The starting design is a nanobody modelled against a largely helical patch of SET domain-containing protein 4-like, from Cyprininae. The target sequence may represent just one domain of that protein.

Target: MGNILVEAGFNKETCCYEVKSVQGCKKFQQAFINYGPHDNHRLLLEYGFVAPDNPHSVVHVDLGTLKWCLDEQDKQLTQKLLYLRDNDFLRNLTFGMDGPSWRLMTALRLLSLKPEQYTSWKSVLLGAGVSRDREEWCIHNALKLCNNLTDDNVKALERLSQLKQCANLSLLEQLCVVESLRQEEQRILEHTRVVLQNLWGQ

Starting nanobody: QVQLVESGGGLVQAGGSLRLSCVVSGSIFGIWVMGWYRQAPGKQRELVAAILSGDNTFYVDSVKGRFTISKDNAKKTVYLQMNSLKPEDTADYFCNLLLLDDDYIDVWGQGTQVTVSS

Co-folded model of the target and the binder:
Amino acid sequence: MGNILVEAGFNKETCCYEVKSVQGCKKFQQAFINYGPHDNHRLLLEYGFVAPDNPHSVVHVDLGTLKWCLDEQDKQLTQKLLYLRDNDFLRNLTFGMDGPSWRLMTALRLLSLKPEQYTSWKSVLLGAGVSRDREEWCIHNALKLCNNLTDDNVKALERLSQLKQCANLSLLEQLCVVESLRQEEQRILEHTRVVLQNLWGQ
Amino acid sequence: QVQLVESGGGLVQAGGSLRLSCVVSGSIFGIWVMGWYRQAPGKQRELVAAILSGDNTFYVDSVKGRFTISKDNAKKTVYLQMNSLKPEDTADYFCNLLLLDDDYIDVWGQGTQVTVSS
Repeated sequence: MGNILVEAGFNKETCCYEVKSVQGCKKFQQAFINYGPHDNHRLLLEYGFVAPDNPHSVVHVDLGTLKWCLDEQDKQLTQKLLYLRDNDFLRNLTFGMDGPSWRLMTALRLLSLKPEQYTSWKSVLLGAGVSRDREEWCIHNALKLCNNLTDDNVKALERLSQLKQCANLSLLEQLCVVESLRQEEQRILEHTRVVLQNLWGQ
Repeated sequence: QVQLVESGGGLVQAGGSLRLSCVVSGSIFGIWVMGWYRQAPGKQRELVAAILSGDNTFYVDSVKGRFTISKDNAKKTVYLQMNSLKPEDTADYFCNLLLLDDDYIDVWGQGTQVTVSS
């Protein structure tokens, strides 16, 4: 399987090299490029033919992005991360057209808890609410994640525009497919930002 | 691809000490959590101690004051110093790495046996 055009393996500075190495597998290359960054990249590499419908409905928050919400001064951070991992709350964290997923908010709610609230960890994972102060922390950090993903997506779209100017016809077709998927992700992030901003203003 | 290699297990008398080592092969960057777990026969695997890349540590109550987790970044190694060992500490000890990276990485070692005789 070849590399995707928008990832580090693509080498954003020398776009033509990586494209030449994968041209013989156009169908895989299109599916591989279509899902862009990290979790979708791994899924495409391993299965080859993930339906476009999966990436069209949500934007995934990978662990590299989630790290921006982590407070290294939280003395319970290590235990919280292992608790989330053990309960399968470090995967399938998403933004959708109607805002952050319940799984994403639940992970943030656990991360928000102060040391004296340690007895609430299980109930929060099962859907119990947090105080207004902690919920506001969660909404703020969800906005931060959404904005970081938006910034990454804008940079990717700008890079795609540059690559299209130097592309032959075959590469141009592939870049337009990736651009279309990135534009859909942008629309999802824009909608979820509005949802989060409305929640923040309350 | 990241792999973990444990060492340092063995047979020791009660009251003795052992030091477990977990060497990481491959590159790790950013935020990660490494932990030691143990599993006695017929029991579930349980966390013993963990260390965050930023030096935040956690210990279960049964080992506090007796066990110390530490790291050596230059050697890519995490240690578990086990003092005042009790027969109840007898178990297979496993190293775990949770790497907070763009790809989810949750890697386990093969384990090292610790036996504490009375």

Residues are numbered sequentially along each chain, without an antibody scheme. All structures and binding effects here come from computation rather than experiment.

The nanobody surrounds the target's R85: Y37 and N96 hydrogen-bond to it, L98 lies against it, and D106 forms a salt bridge. Binder V33 and L47 cover target L82. In CDR2, L52, N56 and F58 meet the target stretch from D74 to Q79. In CDR3, L100 and Y104 rest on target L63, D101 makes a backbone hydrogen bond with target G64, and D102 sits near another negative charge, target D62.

## Trial 1: CDR2 and a CDR3 aspartate

What do L52G, N56Q and D102T do to the starting design, our first baseline? Together they are predicted to be deleterious. The variant cannot be placed reliably, so the old contacts are the only guide. Glycine removes the side chain that rests on target L77, and glutamine may be too long to reproduce N56's hydrogen bonds to target D74, K75 and T78.

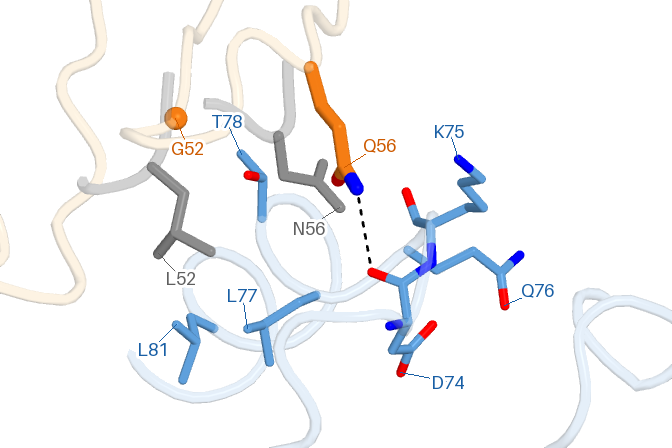
N56Q and L52G beside target D74, K75, L77 and T78, with old side chains gray, new ones orange and target residues blue. Only one of the repeated predictions is pictured each time, with dashes for its possible hydrogen bonds; the text goes by what most predictions agree on, which may be fewer bonds.

## Trial 2: One change in each loop

How do G30S, F58D and L99I fare? They are predicted to be strongly deleterious, and no dependable pose emerges. Binder G30 has no lasting contact and L99 only grazes target L63. F58D is the natural suspect, since it replaces a ring lying on target Q79 with a short, charged group that is costly to shield from water.

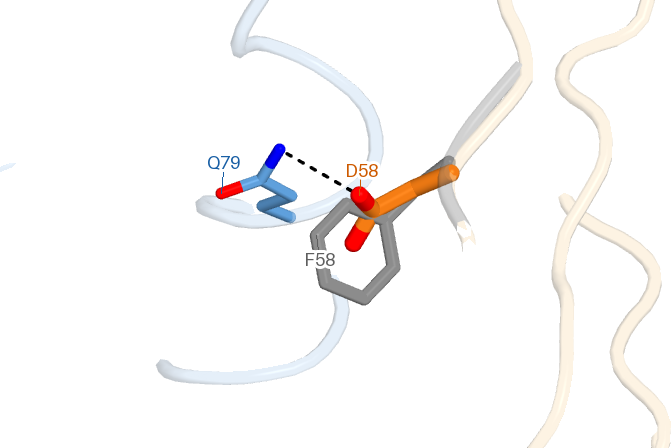
F58D next to target Q79.

## Trial 3: Polar groups in CDR2

Does CDR2 accept A50H with L52N? The pair is predicted to be highly deleterious, leaving the binding mode uncertain. Histidine may crowd target T78 and L82, which alanine just reaches, while asparagine offers target L77 a polar amide in place of a hydrophobic partner.

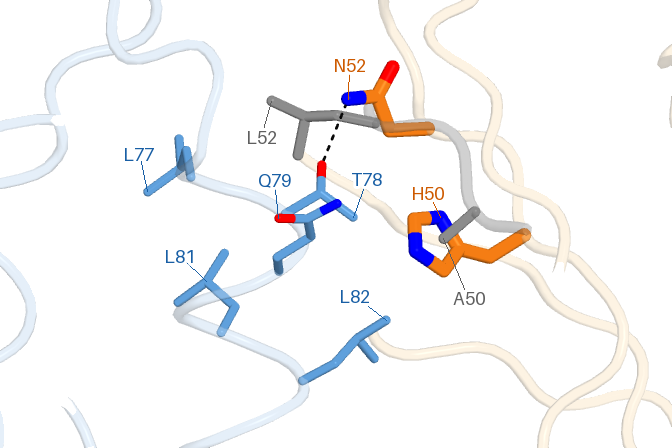
A50H and L52N near target L77, T78 and L82.

## Trial 4: A histidine, a lysine and a threonine

What follows from N56H, L100K and D101T? The predicted effect is strongly deleterious. Without a trustworthy pose, the likely costs must be inferred: lysine brings a charge to the spot where L100 meets target L63 and L81, and histidine may not fit the hydrogen-bonding geometry of binder N56.

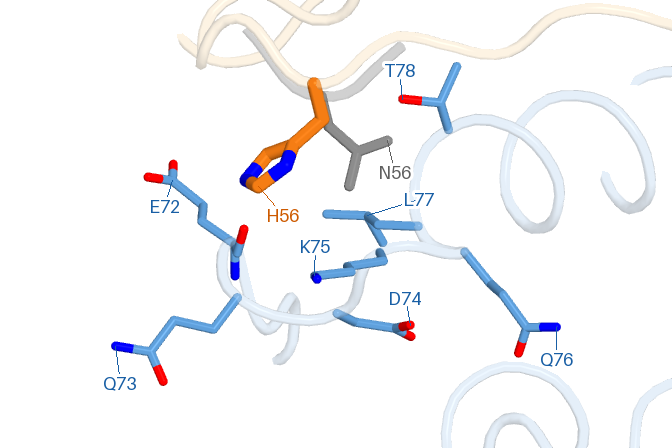
N56H, laid onto the earlier design's pose, near target D74, K75 and T78.

## Trial 5: Moving isoleucines around

Can I31Q, L52I and F58I improve the fit? This set is predicted to be markedly deleterious, with no settled placement. Binder I31 makes only glancing contacts, whereas L52 and F58 lean on target L77 and Q79. Isoleucine keeps both sites hydrophobic but branches closer to the backbone, so shape may be the problem.

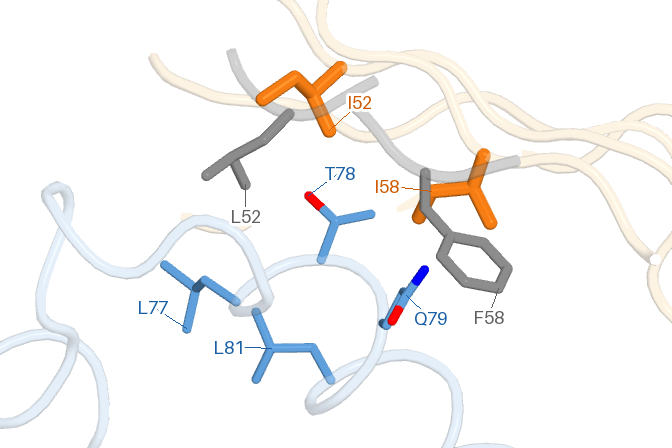
F58I and L52I beside target L77 and Q79.

## Trial 6: An alanine and an arginine

What about I31A with Y104R? These are predicted to be strongly deleterious, and the complex is unresolved. In the baseline, Y104 lies against target L63, L90 and R91. Arginine would exchange its aromatic surface for a positive charge near target R91, while alanine would give up I31's light contacts.

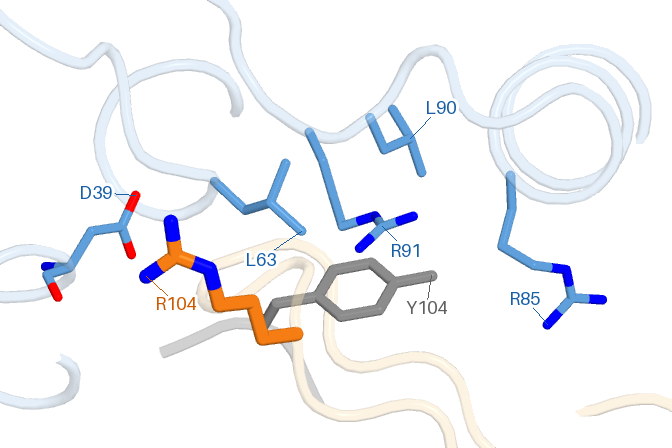
Y104R, overlaid on the earlier design's pose, among target L63, L90 and R91.

## Trial 7: Two phenylalanines

What happens with F29D and F58H? The pair is predicted to be strongly beneficial and becomes the baseline.

Binder position 29 has no persistent target contact before or after, and H58 rests on target Q79 just as F58 does. Histidine keeps a flat ring, unlike the aspartate and isoleucine tried earlier, and its polarity may suit a glutamine neighbour. Still, the contacts do not explain so large a gain, and neither substitution can be credited alone.

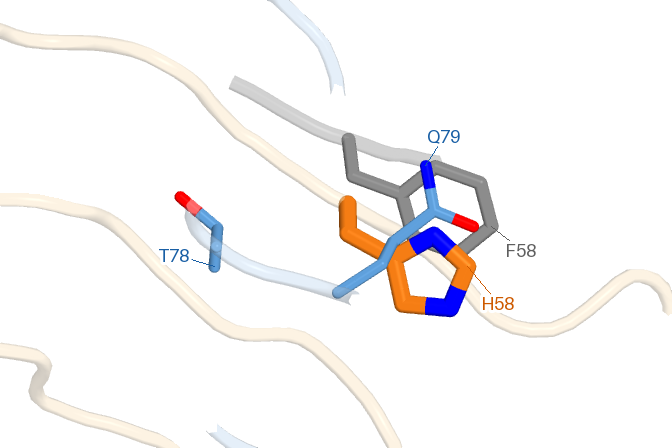
F58H beside target T78 and Q79.

## Trial 8: Rearranging acidic residues

Do S53D, D102G and D103E add to the new baseline? They are predicted to be strongly deleterious. G102 removes the charge beside target D62 but only skims that region, and neither D53 nor E103 holds a steady contact. Binder L52 gains a backbone hydrogen bond to target T78, and Y104 gains packing on target R85 and L90. However, binder D101 loses its backbone bond to target G64, which may outweigh those additions.

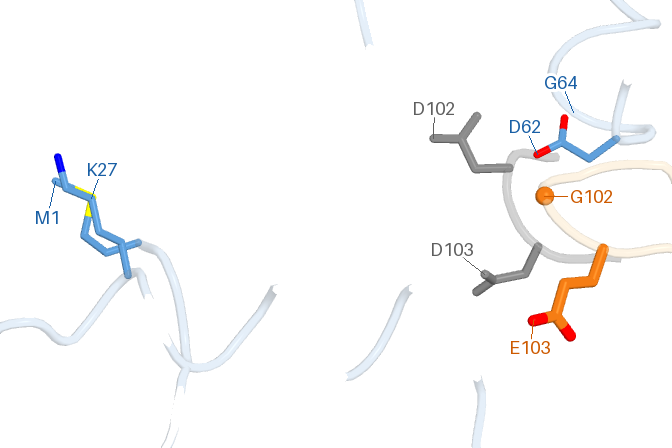
D102G and D103E near target K27, D62 and G64.

## Trial 9: Size and charge

How does the design respond to I51A, L100Y and D106S? The combination is predicted to be very deleterious and yields no reliable structure. Serine cannot replace D106's salt bridge with target R85, and tyrosine may be too large for L100's place among target L63, K67 and L81. Binder I51 has little direct contact to lose.

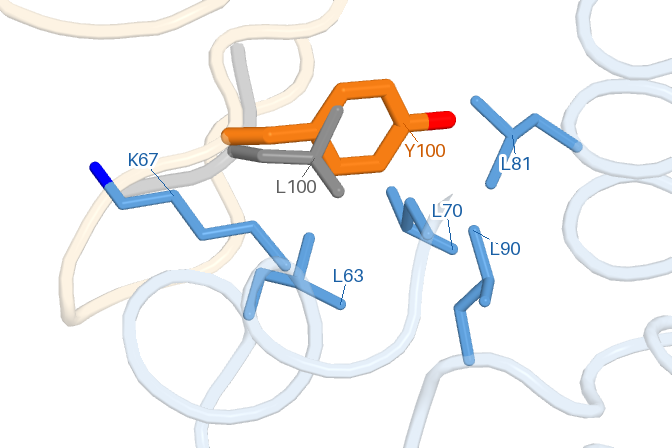
L100Y, placed on the earlier design's pose, among target L63, K67 and L81.

## Trial 10: A proline in CDR1

What comes of I31P, D101S and I105F? A strongly deleterious effect is predicted, with the nanobody's position in doubt. The old contacts say little: I31 only brushes the target, I105 has no stable partner, and D101 bonds to target G64 through backbone atoms that serine also has. Proline may distort CDR1.

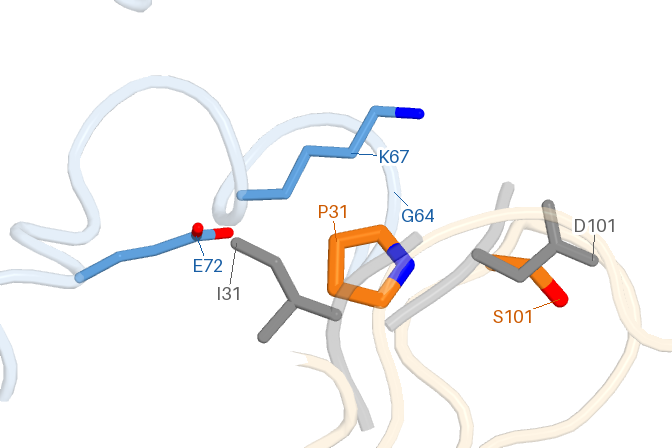
D101S and I31P near target G64, K67 and E72.

## Trial 11: Two histidines

Is there room for I51H and L99H? They are predicted to be highly deleterious, and no convincing pose is found. The original residues scarcely reach target T78 and L63, so lost contacts are a poor explanation. These hydrophobic side chains may instead support the nanobody's own loops.

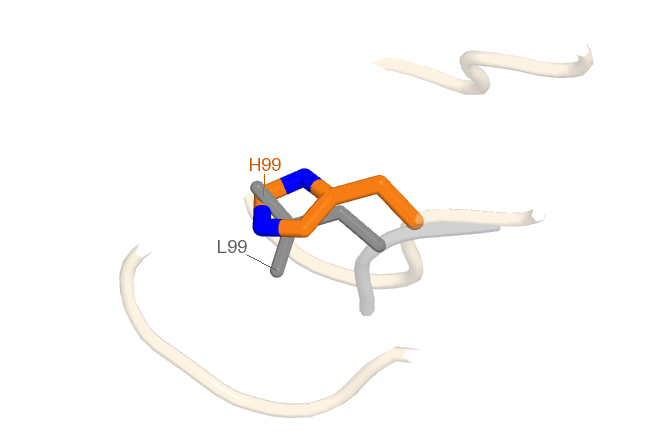
L99H, with no target residue close enough to be drawn.

## Trial 12: Shifting a CDR3 charge

What if D102G is paired with Y104E? The result is predicted to be strongly deleterious. Binder E104 still meets target L63 but loses target R91, and L98 loses its baseline packing on target L90. The backbone bond to target G64 shifts from binder D101 to L100, while G102 finds no steady partner. Relieving the repulsion with target D62 apparently does not make up for the lost packing.

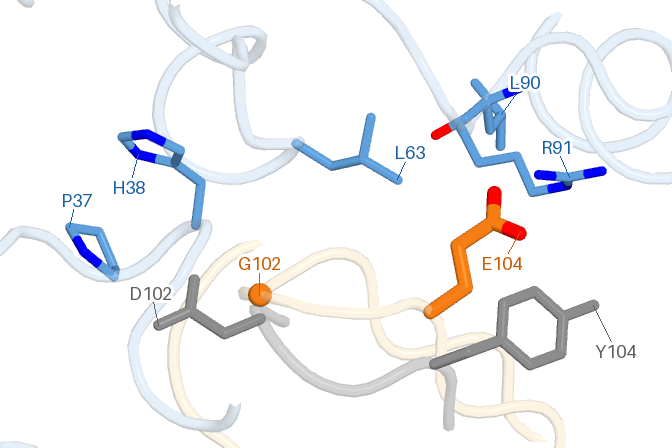
Y104E and D102G near target L63, L90 and R91, with the old binder laid onto the new pose.

## Trial 13: A glutamate near an arginine

Where do I51V, L98E and D102S lead? They are predicted to be severely deleterious, with no well-defined complex. Glutamate might seem a good match for target R85, but that arginine already pairs with binder D106. L98 supplies nonpolar surface against target R85 and L90, a job a carboxylate probably does poorly.

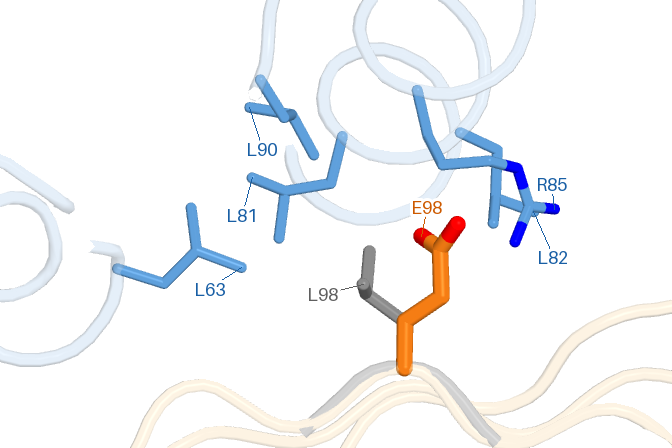
L98E, superimposed on the earlier design's pose, near target R85 and L90.

## Trial 14: Neighbours in CDR3

How much do Y104F and I105S matter? Together they are predicted to be strongly deleterious. Binder F104 keeps target L63 but loses target R91, and L98 parts from target L90, although I31 gains packing on target K67. The tyrosine hydroxyl may help seat the ring, or I105, which has no regular target contact, may shape the loop.

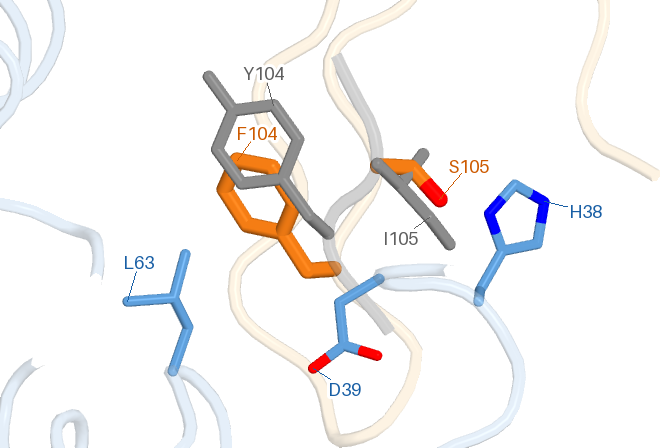
Y104F and I105S near target H38, D39 and L63, with the old binder laid onto the new pose.

## Trial 15: Acids in two loops

Does S53D change the picture when combined with D102G and Y104E? Against the baseline, the trio is predicted to be strongly deleterious, this time without a credible pose. As in trial 12, removing the tyrosine ring from target L63 and R91 is a plausible cost.

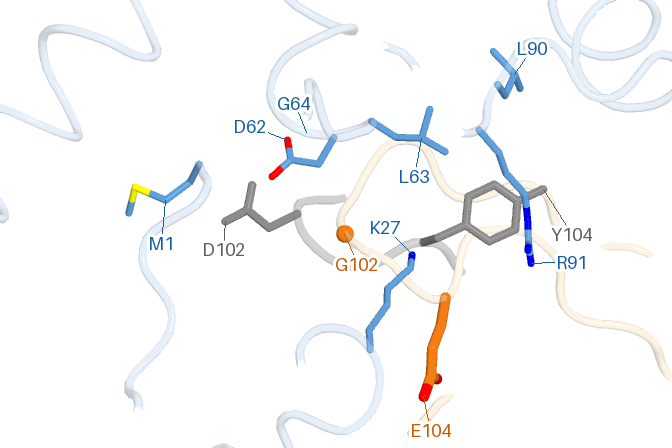
Y104E and D102G, laid onto the earlier design's pose, near target D62, L63 and R91.

## Trial 16: Opposite charges

What does D101R do alongside Y104E? The pair is predicted to be highly deleterious. Binder E104 retains contact with target L63 and R91, but R101 only grazes target L63 and G64, without the old backbone bond. Binder L98 again loses target L90, which suggests a less snug CDR3.

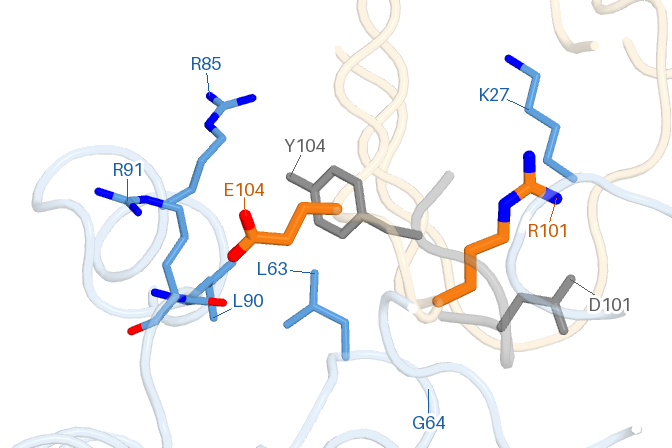
Y104E and D101R near target L63, G64 and R91.

## Trial 17: Larger in CDR2, smaller in CDR3

Can the interface take L52F, N56K and Y104A? They are predicted to be strongly deleterious, and the binding geometry is unclear. Phenylalanine may crowd target L77, lysine puts a positive charge beside target K75, and alanine removes the ring that covers target L63 and R91.

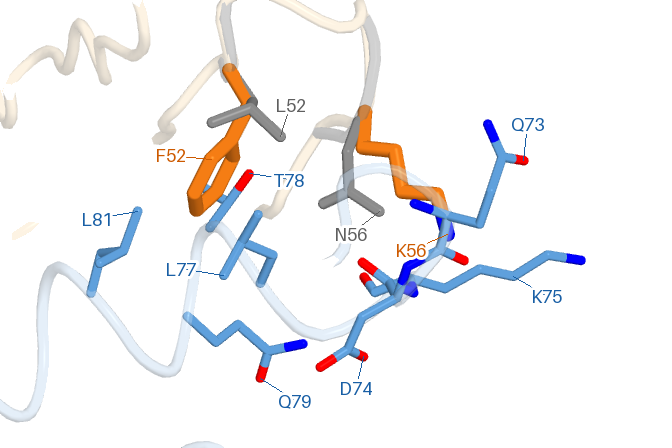
N56K and L52F, overlaid on the earlier design's pose, near target K75, L77 and T78.

## Trial 18: Three consecutive aspartates

What is the effect of D101R, D102G and D103E? They are predicted to be beneficial and are carried forward.

Binder R101 gives up the backbone bond to target G64, but the backbone of G102 now hydrogen-bonds to target D62 and to the backbone of target L63. Binder E103 settles against target R91, Y104 gains target L90, and I31 gains target K67.

Reduced negative charge and a flexible glycine plausibly let the loop approach target D62. Context matters, though: D102G and D103E also appear in trial 8, and D101R in trial 16, both predicted to be strongly deleterious.

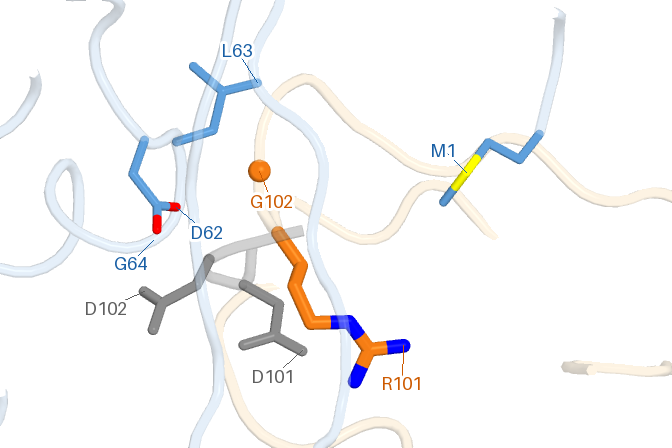
D102G and D101R beside target D62, L63 and G64.

## What this target wants from a binder

The best design carries F29D, F58H, D101R, D102G and D103E. It is predicted to be far better than the start, with a confidently modelled interface.

Final nanobody: QVQLVESGGGLVQAGGSLRLSCVVSGSIDGIWVMGWYRQAPGKQRELVAAILSGDNTHYVDSVKGRFTISKDNAKKTVYLQMNSLKPEDTADYFCNLLLLRGEYIDVWGQGTQVTVSS

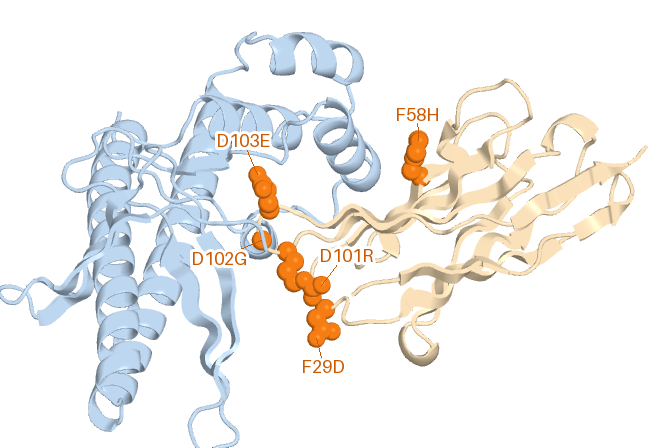
The final complex, with the target pale blue, the binder pale orange and side chains that differ from the start as orange spheres.

The predictions favor a binder that surrounds target R85 with hydrogen-bonding groups at Y37 and N96, an acid at D106 and nonpolar packing at L98. The target's leucines are met by hydrophobic side chains at binder I31, V33, L47, L52 and L100, and by tyrosine at 104. Along target D74 to Q79, the favored partners are a compact amide at binder 56 and a ring at 58, with histidine there accompanied by D29. Near target D62, the preference is for backbone hydrogen bonds from binder G102, flanked by R101 and E103.

The predictions disfavor combinations that put charge at binder 98 or 100, replace L52, N56 or Y104, or remove the D106 salt bridge. Even binder I51 and L99, which hardly meet the target, fare badly as a pair of histidines. Because every trial changes several residues, these preferences are firmest for the combinations in which they appear.